The target is an AraC family transcriptional regulator from Cyanophyceae.

Here is its sequence: MTDQPSLFLKKEWQDITVEYGLLESVGDFEFAMPKHAISVAFIPHDRVTWSVDGRKQTTALPAGSAFLYSDREFVWHHREKASEYVTLYLDPDYLKQTAVENNLPSETRLTHRVIFPDPTITQVTH

And here is the starting nanobody, numbered sequentially along the chain: EVQLVESGGGLVQAGGSLRLSCVASGISISRLVLAWYRQPPGNERDWVATIVLALTLYADSVKGRFTVSRDNAKNTLYLQMNSLEPEDTATYYCWDILGDIWGQGTLVTVSS

Modelled complex:
């Protein structure tokens, strides 16, 4: 199901498009991002559930946590409250250059995952 | 190797000001999605601010008091903290969201 945000800001820069808004609806949402994307969530959630490739994961989502989205993976997402967010849509050239600057292959892709503000645990998918 | 190093922490009285720095090495800061977080003693890390290109977003608790800026020539992210309160006491970290790289932190103590 597609959610309709209240957009506070949408701006395009050379390599990145930024959306800042509020998703007021709750429940289940299915989507595939047209580009690699990073979303930062500002409202804490006690429980967010998502799945990629049919495997569900449920976790608390502290304020400032980030979701990474691949440009070709189908994502299901469940939330129990509104989500205030910023989403960065990354142009392929930006991602390629950033990967090279970090000594990674130029075809490095983001994988769908959650990044928490916790330095002791890093979730990395190869 | 990519590193982020915070500095500028210290002891300051309530109402005072302090500027924190986060110096990046091994990567250009101009293309990063960067955030400041803070960890009060005995507590979890709290989001403070995020900078994406020219867009800055702030936690409600620091709006109007804290300002994030970037100096690309020095490869440095700044956090200007004004009107400090004892509740701002924490270790402050910068975070490169795309690389999932954290600095080691810098301690800010605000006394009454």
């Amino acid at each position: 199901m597609t959610d309709q945000p209240s957009l506070f800001l949408k701006k395009e820069w050379q390599d990145i498009t930024v959306e800042y808004g509020l998703l007021e609806s709750v429940g289940d949402f299915e989507f595939a991002m047209p580009k690699h994307a990073i979303s930062v969530a500002f409202i804490p959630h006690d429980r967010v559930t998502w799945s990629v490739d049919g495997r569900k994961q449920t976790t608390a989502l502290p304020a400032g946590s980030a979701f990474l989205y691949s440009d070709r993976e189908f994502v299901w997402h469940h939330r129990e409250k509104a989500s205030e967010y910023v989403t960065l849509y990354l142009d392929p050239d930006y991602l390629k250059q950033t990967a090279v600057e970090n000594n990674l292959p130029s075809e490095t892709r983001l994988t769908h995952r959650v990044i928490f503000p916790d330095p002791t645990i890093t979730q990395v998918t190869h | 190797e990519v590193q982020l190093v915070e500095s500028g922490g210290g002891l300051v009285q309530a109402g005072g000001s302090l500027r924190l720095s986060c110096v990046a090495s091994g990567i250009s800061i101009s293309r990063l999605v960067l955030a400041w977080y803070r960890q009060p003693p005995g507590n979890e890390r709290d989001w403070v601010a995020t900078i994406v290109l020219a867009l800055t977003l702030y936690a409600d608790s620091v709006k109007g008091r804290f300002t994030v800026s970037r100096d690309n020539a020095k490869n440095t992210l700044y956090l200007q903290m004004n009107s400090l309160e004892p509740e701002d006491t924490a270790t402050y970290y910068c975070w490169d969201i795309l690389g999932d790289i954290w600095g080691q932190g810098t301690l800010v103590t605000v006394s009454s």

Every structure and binding effect described here is a computed prediction, not a measurement.

In the first trial we make Leu55Phe, and predicted binding is reduced. Leu55 sits in the binder's CDR2 loop and rests against the target's Leu9 and Val86. With phenylalanine there, the nanobody can no longer be placed reliably on the target. Both residues are hydrophobic, so the trouble may be the size or shape of the ring. The starting design remains the current lead.

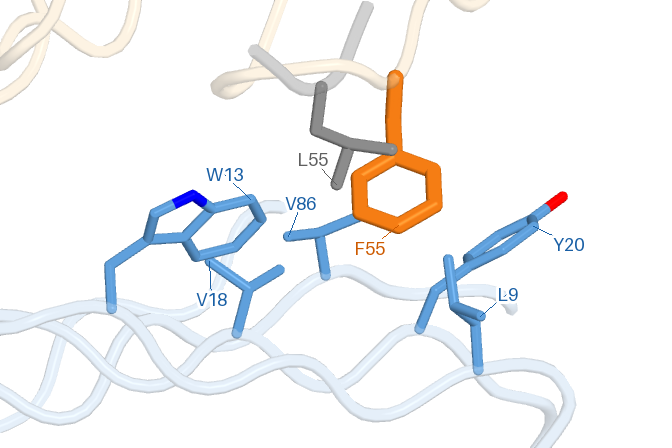
Leu55Phe near target Leu9, Tyr20 and Val86, with the old side chain in gray, the new one in orange and the target's residues in blue. The close-ups each come from a single predicted structure, whose polar contacts are dashed; only those that persist from model to model count as bonds in the text.

Next comes Arg31Tyr+Leu55Glu, which is computed to be unfavorable. Arg31, in CDR1, forms a salt bridge with target Asp15 and hydrogen bonds with target Tyr94 and Gln97. Tyrosine gives up that positive charge, while glutamate at 55 brings a negative one to a nonpolar contact. Either could explain why the variant finds no dependable placement.

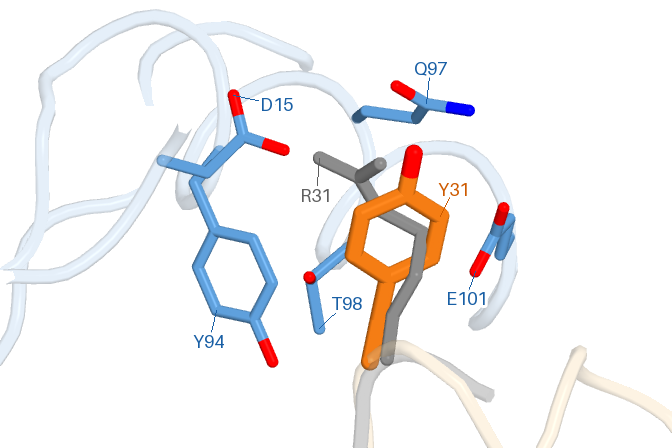
Arg31Tyr, overlaid on the earlier design's pose, near target Asp15, Tyr94 and Gln97.

Leu32Trp is predicted to impair binding. This CDR1 leucine only grazes Tyr94, on a helix of the target. A larger side chain could in principle extend such a contact, but the modelled complex becomes uncertain, perhaps because an indole is too bulky to lie beside the helix.

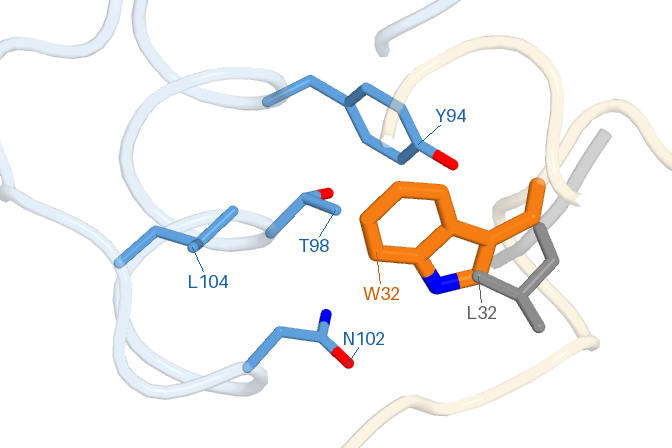
Leu32Trp beside target Tyr94, Thr98, Asn102 and Leu104.

With Leu32Ile+Thr50Ile, predicted binding is essentially unchanged. Position 32 loses its faint contact with target Tyr94. In CDR2, Thr50 brushes target Phe42, whereas Ile50 lies against target Ile16. The nanobody as a whole sits differently, so we are looking at an alternative arrangement with no clear advantage, and we keep the starting design.

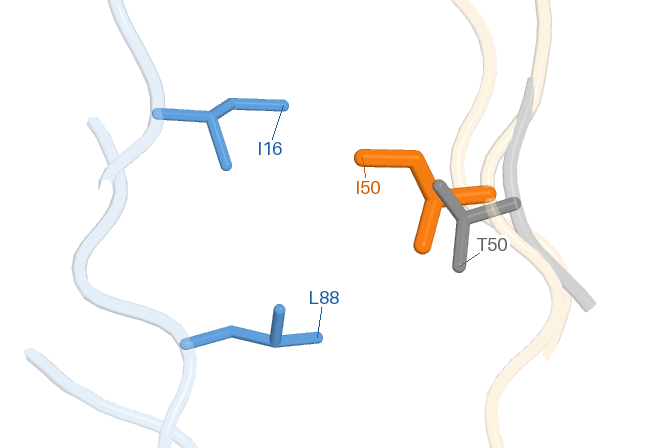
Thr50Ile near target Ile16 and Leu88, with the old binder overlaid on the new pose.

Ile27Gln+Trp95Phe gives a predicted loss. In the current lead, Ile27 of CDR1 leans on target Glu101, and Trp95 of CDR3 covers target Ile115. One change makes a side chain polar and the other shrinks an aromatic surface. Both might weaken packing, but without a trustworthy structure or separate trials we cannot divide the blame.

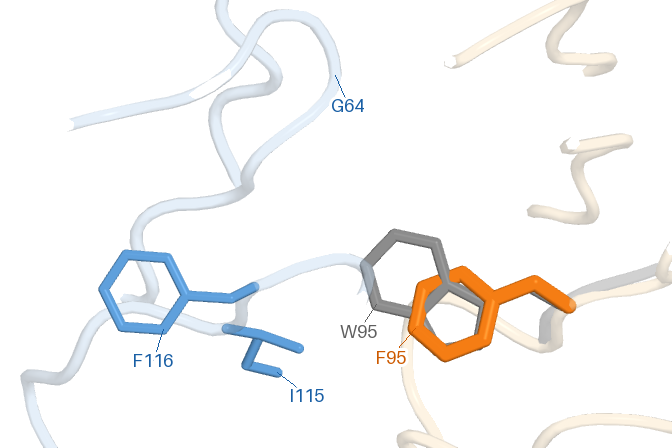
Trp95Phe, superimposed on the earlier pose, with target Gly64, Ile115 and Phe116.

Now Leu98Gln, for which predicted binding is reduced. Leu98, in CDR3, nestles against the target's Ile38 and Tyr94, and the glutamine variant has no well-defined position. The two side chains are of broadly similar size, so the likely cost is putting an amide, which needs hydrogen-bond partners, against a mostly nonpolar surface.

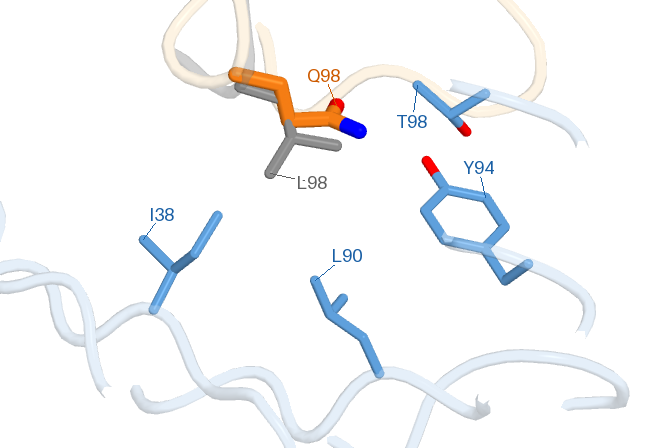
Leu98Gln, overlaid on the earlier pose, among target Ile38, Leu90, Tyr94 and Thr98.

Leu53Pro+Ala54Gln gives a large predicted gain. Both positions are in CDR2. Leu53 touches the target's Trp13 and Ile16, while Pro53 keeps Trp13 and exchanges Ile16 for Leu88. Next door, Ala54 scarcely reaches Trp13, but the longer Gln54 lies against it. Elsewhere, framework Arg45 loses its contact with target Pro119.

Proline restricts the backbone, so it may hold the loop in a shape that suits these target strands, with glutamine adding surface against the indole. The changes arrive together, so the credit belongs to the pair. We carry both forward as the current lead.

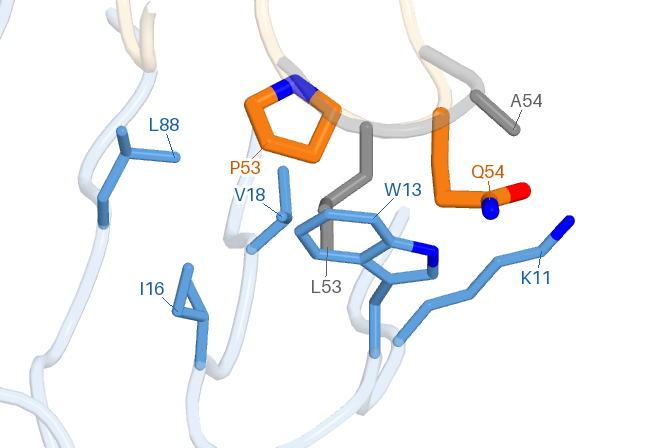
Leu53Pro+Ala54Gln with target Lys11, Trp13, Ile16, Val18 and Leu88.

On that background, Val52Leu+Pro53Asn is computed to be strongly unfavorable. The binder's Val52 fits against target Val86 and Leu88, right beside the proline's contacts with Trp13 and Leu88. The variant yields no convincing complex. Leucine may crowd that spot, and asparagine replaces a rigid nonpolar ring with a more flexible, polar residue.

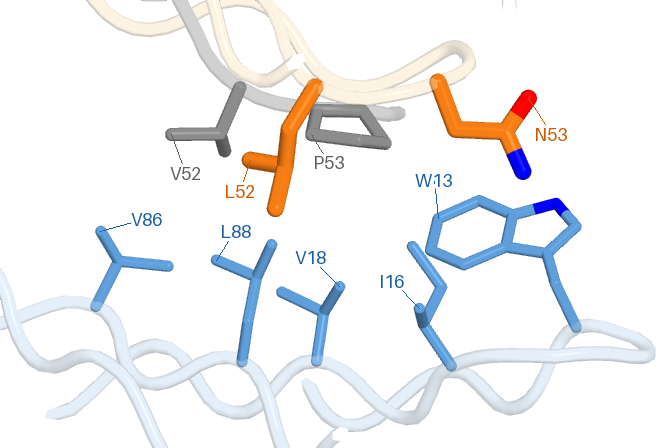
Val52Leu+Pro53Asn facing target Trp13, Val86 and Leu88.

With Thr50Asp+Ile97Val, predicted binding is sharply reduced. In the current lead, Thr50 rests on target Phe42, and Ile97 of CDR3 lightly touches target Gly64, Ala66 and Ile115. We have no reliable view of the new contacts. A carboxylate against a phenyl ring is plausibly costly, though shortening residue 97 may also contribute.

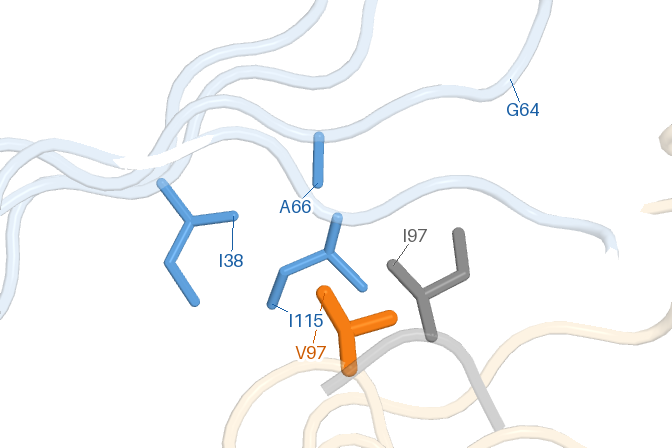
Ile97Val near target Ile38, Gly64, Ala66 and Ile115.

Val33Leu+Thr50Leu produces a large predicted loss. Val33, in CDR1, makes only glancing contact with the target's Ile38, Val40 and Leu88, while Thr50 meets its Phe42. Leucine looks chemically suited to all of these, yet the binding geometry becomes uncertain. Perhaps the compact, beta-branched originals fit where longer side chains cannot.

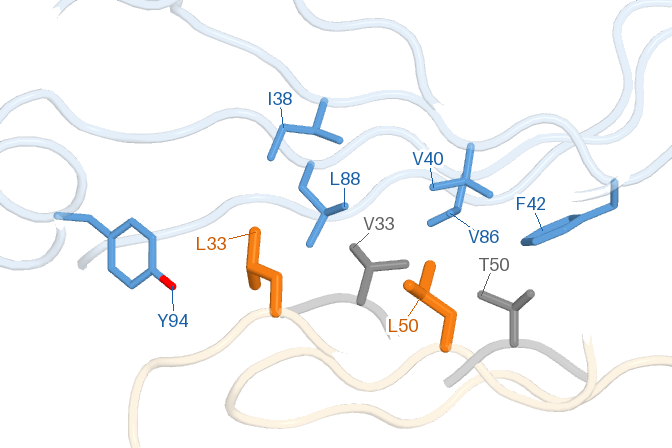
Val33Leu+Thr50Leu with target Ile38, Val40, Phe42 and Leu88.

The next pair, Leu32Ile+Pro53Gly, is predicted to impair binding severely. The binder's Leu32 now sits against target Tyr94, and isoleucine alters the shape of that contact. Glycine removes the ring that meets target Trp13 and Leu88, and frees the backbone. That could explain the lack of a settled placement, but we cannot clear Leu32Ile, whose earlier neutral trial involved another partner and another pose.

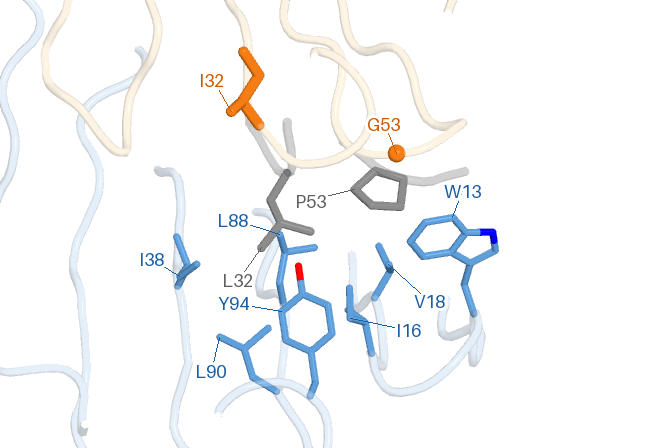
Leu32Ile+Pro53Gly, superimposed on the earlier pose, with target Trp13, Leu88, Leu90 and Tyr94.

Ile97Tyr leaves predicted binding about the same. Where isoleucine only skims the surface, tyrosine reaches the target's Ile38, Val40 and Ala66 and hydrogen-bonds to the backbone of its Gly64. The binder's Arg31 regains its salt bridge with target Asp15, and binder Leu98 and Asp100 pick up target Tyr94 and Thr122, respectively. However, Pro53 loses touch with target Leu88. That loss might offset the additions, but the contacts alone do not explain the tie. The change is not carried forward.

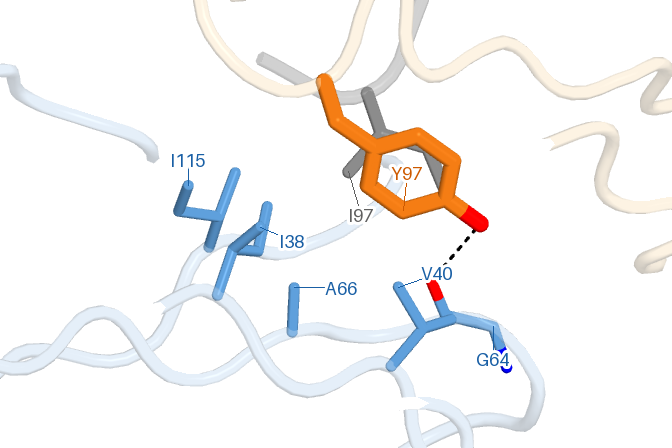
Ile97Tyr among target Ile38, Val40, Gly64, Ala66 and Ile115.

For Leu57Asp, the predicted loss is large. Leu57, in CDR2, lies against a hydrophobic cluster formed by the target's Tyr20, Phe42 and Val86. With aspartate, no credible arrangement emerges. Burying a charge there would mean stripping away its water with little in return, which is the likely reason.

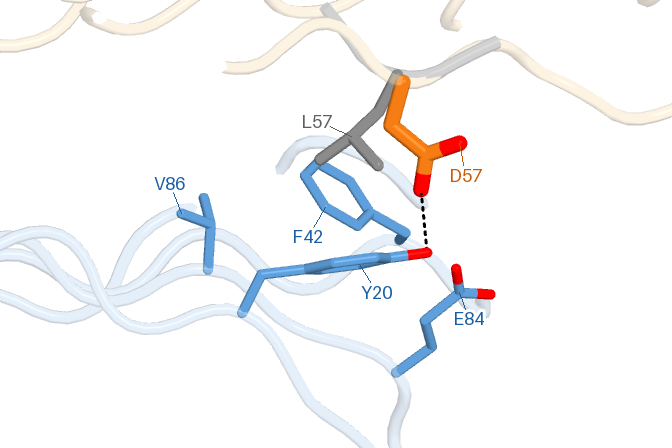
Leu57Asp facing target Tyr20, Phe42, Glu84 and Val86.

Thr50Phe+Trp95Tyr is computed to be highly unfavorable. In the current lead, Trp95 spans the target's Ile115, Phe116 and Pro117, and tyrosine may cover that stretch less well. Phenylalanine at 50 may also be too large for the space threonine occupies beside target Phe42. The modelled complex is too uncertain to tell these apart.

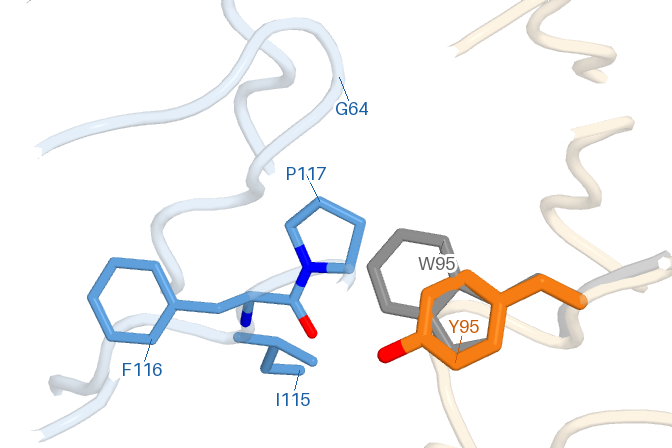
Trp95Tyr, overlaid on the earlier pose, with target Gly64, Ile115, Phe116 and Pro117.

When we make Leu98Phe, predicted binding is reduced. The binder's leucine touches target Ile38 and Leu68. Phenylalanine keeps Ile38, gives up Leu68, and reaches the target's Leu95, Thr98 and Leu110. These are reasonable partners for a ring, so the contacts offer no obvious explanation. Together with the glutamine trial, this suggests that leucine's shape matters as well as its hydrophobicity.

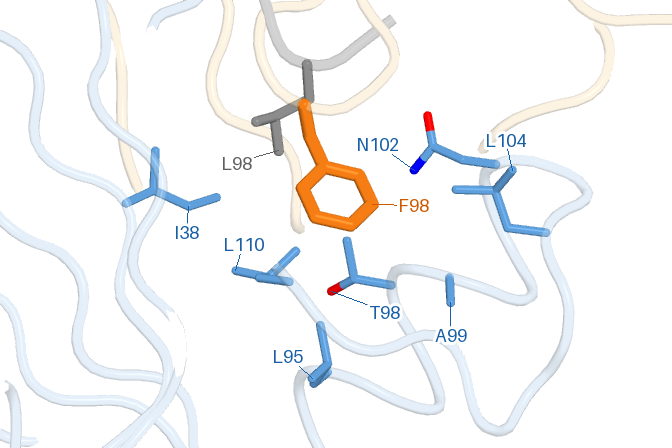
Leu98Phe near target Ile38, Leu95, Thr98 and Leu110.

Pro53Gln brings a steep predicted loss. The proline's contacts with target Trp13 and Leu88 give way to an ill-defined complex. Because this is a single change, we can say that position 53 matters in its own right, and that the binder's Gln54 cannot sustain the earlier gain with glutamine beside it.

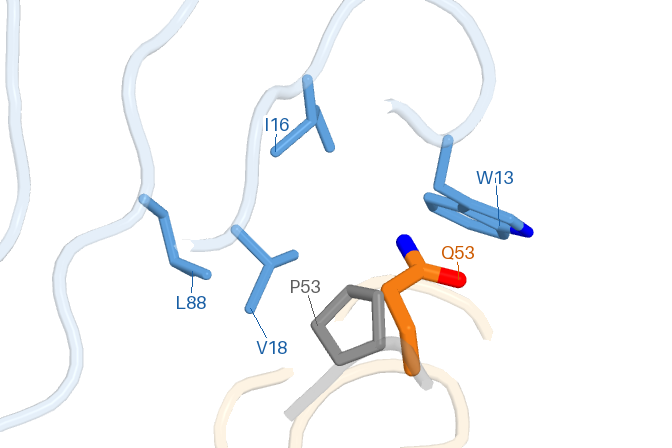
Pro53Gln, superimposed on the earlier pose, near target Trp13, Ile16, Val18 and Leu88.

Thr50Val+Ile97Val is predicted to impair binding greatly. Valine at 50 swaps a hydroxyl for a methyl beside target Phe42, and valine at 97 trims one carbon from a residue in slight contact with target Gly64, Ala66 and Ile115. The contacts do not explain why such modest changes leave the placement in doubt. Ile97Val has now appeared in two unfavorable pairs, but each time with a change at 50.

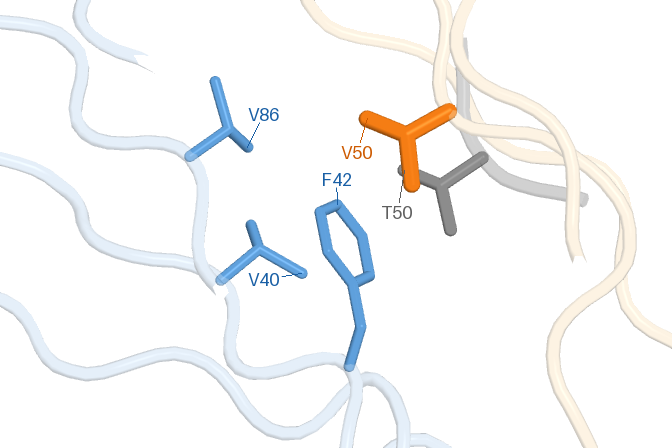
Thr50Val beside target Val40, Phe42 and Val86.

With Pro53Thr, predicted binding is greatly reduced. Threonine is close to proline in size, yet we get no dependable fit against target Trp13 and Leu88. Asparagine, glycine, glutamine and threonine all lack proline's backbone constraint and its nonpolar ring, and either feature could be what this site needs.

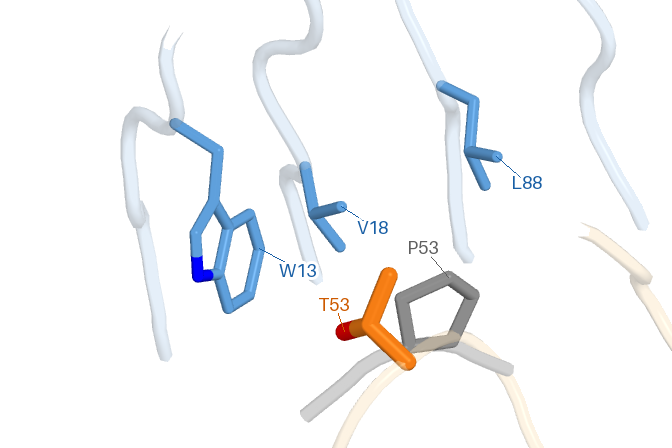
Pro53Thr with target Trp13, Val18 and Leu88.

Now we make Asp100Tyr, and predicted binding is improved. Asp100, in CDR3, lies against target Ile115. Tyrosine keeps that contact and extends to target Gln123, while framework Arg45 and Trp102 both gain contact with target Pro119. An aromatic ring is probably a better neighbor for isoleucine than a carboxylate is, and it may help the framework settle against the target's loop. This variant becomes the current lead.

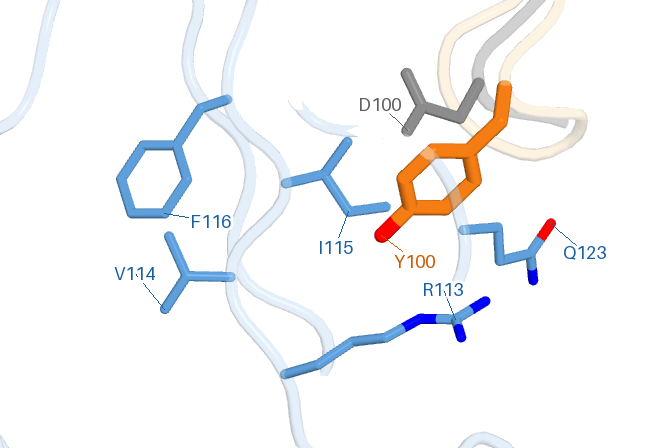
Asp100Tyr near target Arg113, Ile115, Phe116 and Gln123.

The best design overall therefore carries Leu53Pro+Ala54Gln+Asp100Tyr. Its predicted binding is greatly improved over the start, and its interface is modelled with moderate confidence.

Here is its sequence: EVQLVESGGGLVQAGGSLRLSCVASGISISRLVLAWYRQPPGNERDWVATIVPQLTLYADSVKGRFTVSRDNAKNTLYLQMNSLEPEDTATYYCWDILGYIWGQGTLVTVSS

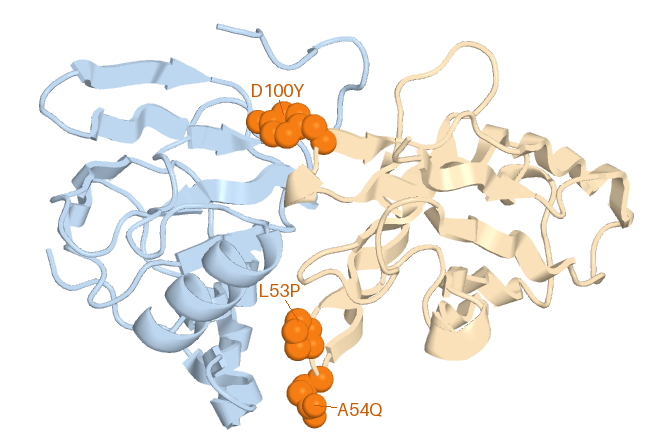
The whole final complex, with the target in pale blue, the binder in pale orange and the side chains that differ from the start as orange spheres.

So what does this target want? The predictions favor a largely hydrophobic, closely fitted surface. In the binder's CDR2, that means proline at 53, accompanied by glutamine at 54, against target Trp13. Around them, Thr50, Val52, Leu55 and Leu57 supply small to medium, uncharged side chains for the target's Tyr20, Phe42, Val86 and Leu88. Leucine is also favored at binder position 32, against target Leu88, Leu90 and Tyr94, and at 98, against target Ile38.

Along the target's stretch from Ile115 to Gln123, the predictions favor aromatic residues: the binder's Trp95, Tyr100 and Trp102, supported by Ile97 and Arg45. Framework Tyr37 hydrogen-bonds to the target backbone at Ala63 and Gly64, and framework Trp47 covers target Phe42, although no trial tests either.

What the predictions discourage is charge at binder position 57, a polar amide at 98, larger rings at 32, 55 or 98, and replacing Pro53. Changes to Thr50 and Trp95 also call for caution, though that evidence comes only from pairs. Extra contacts do not by themselves bring a predicted gain here, so match the shape of each hydrophobic patch before adding bulk.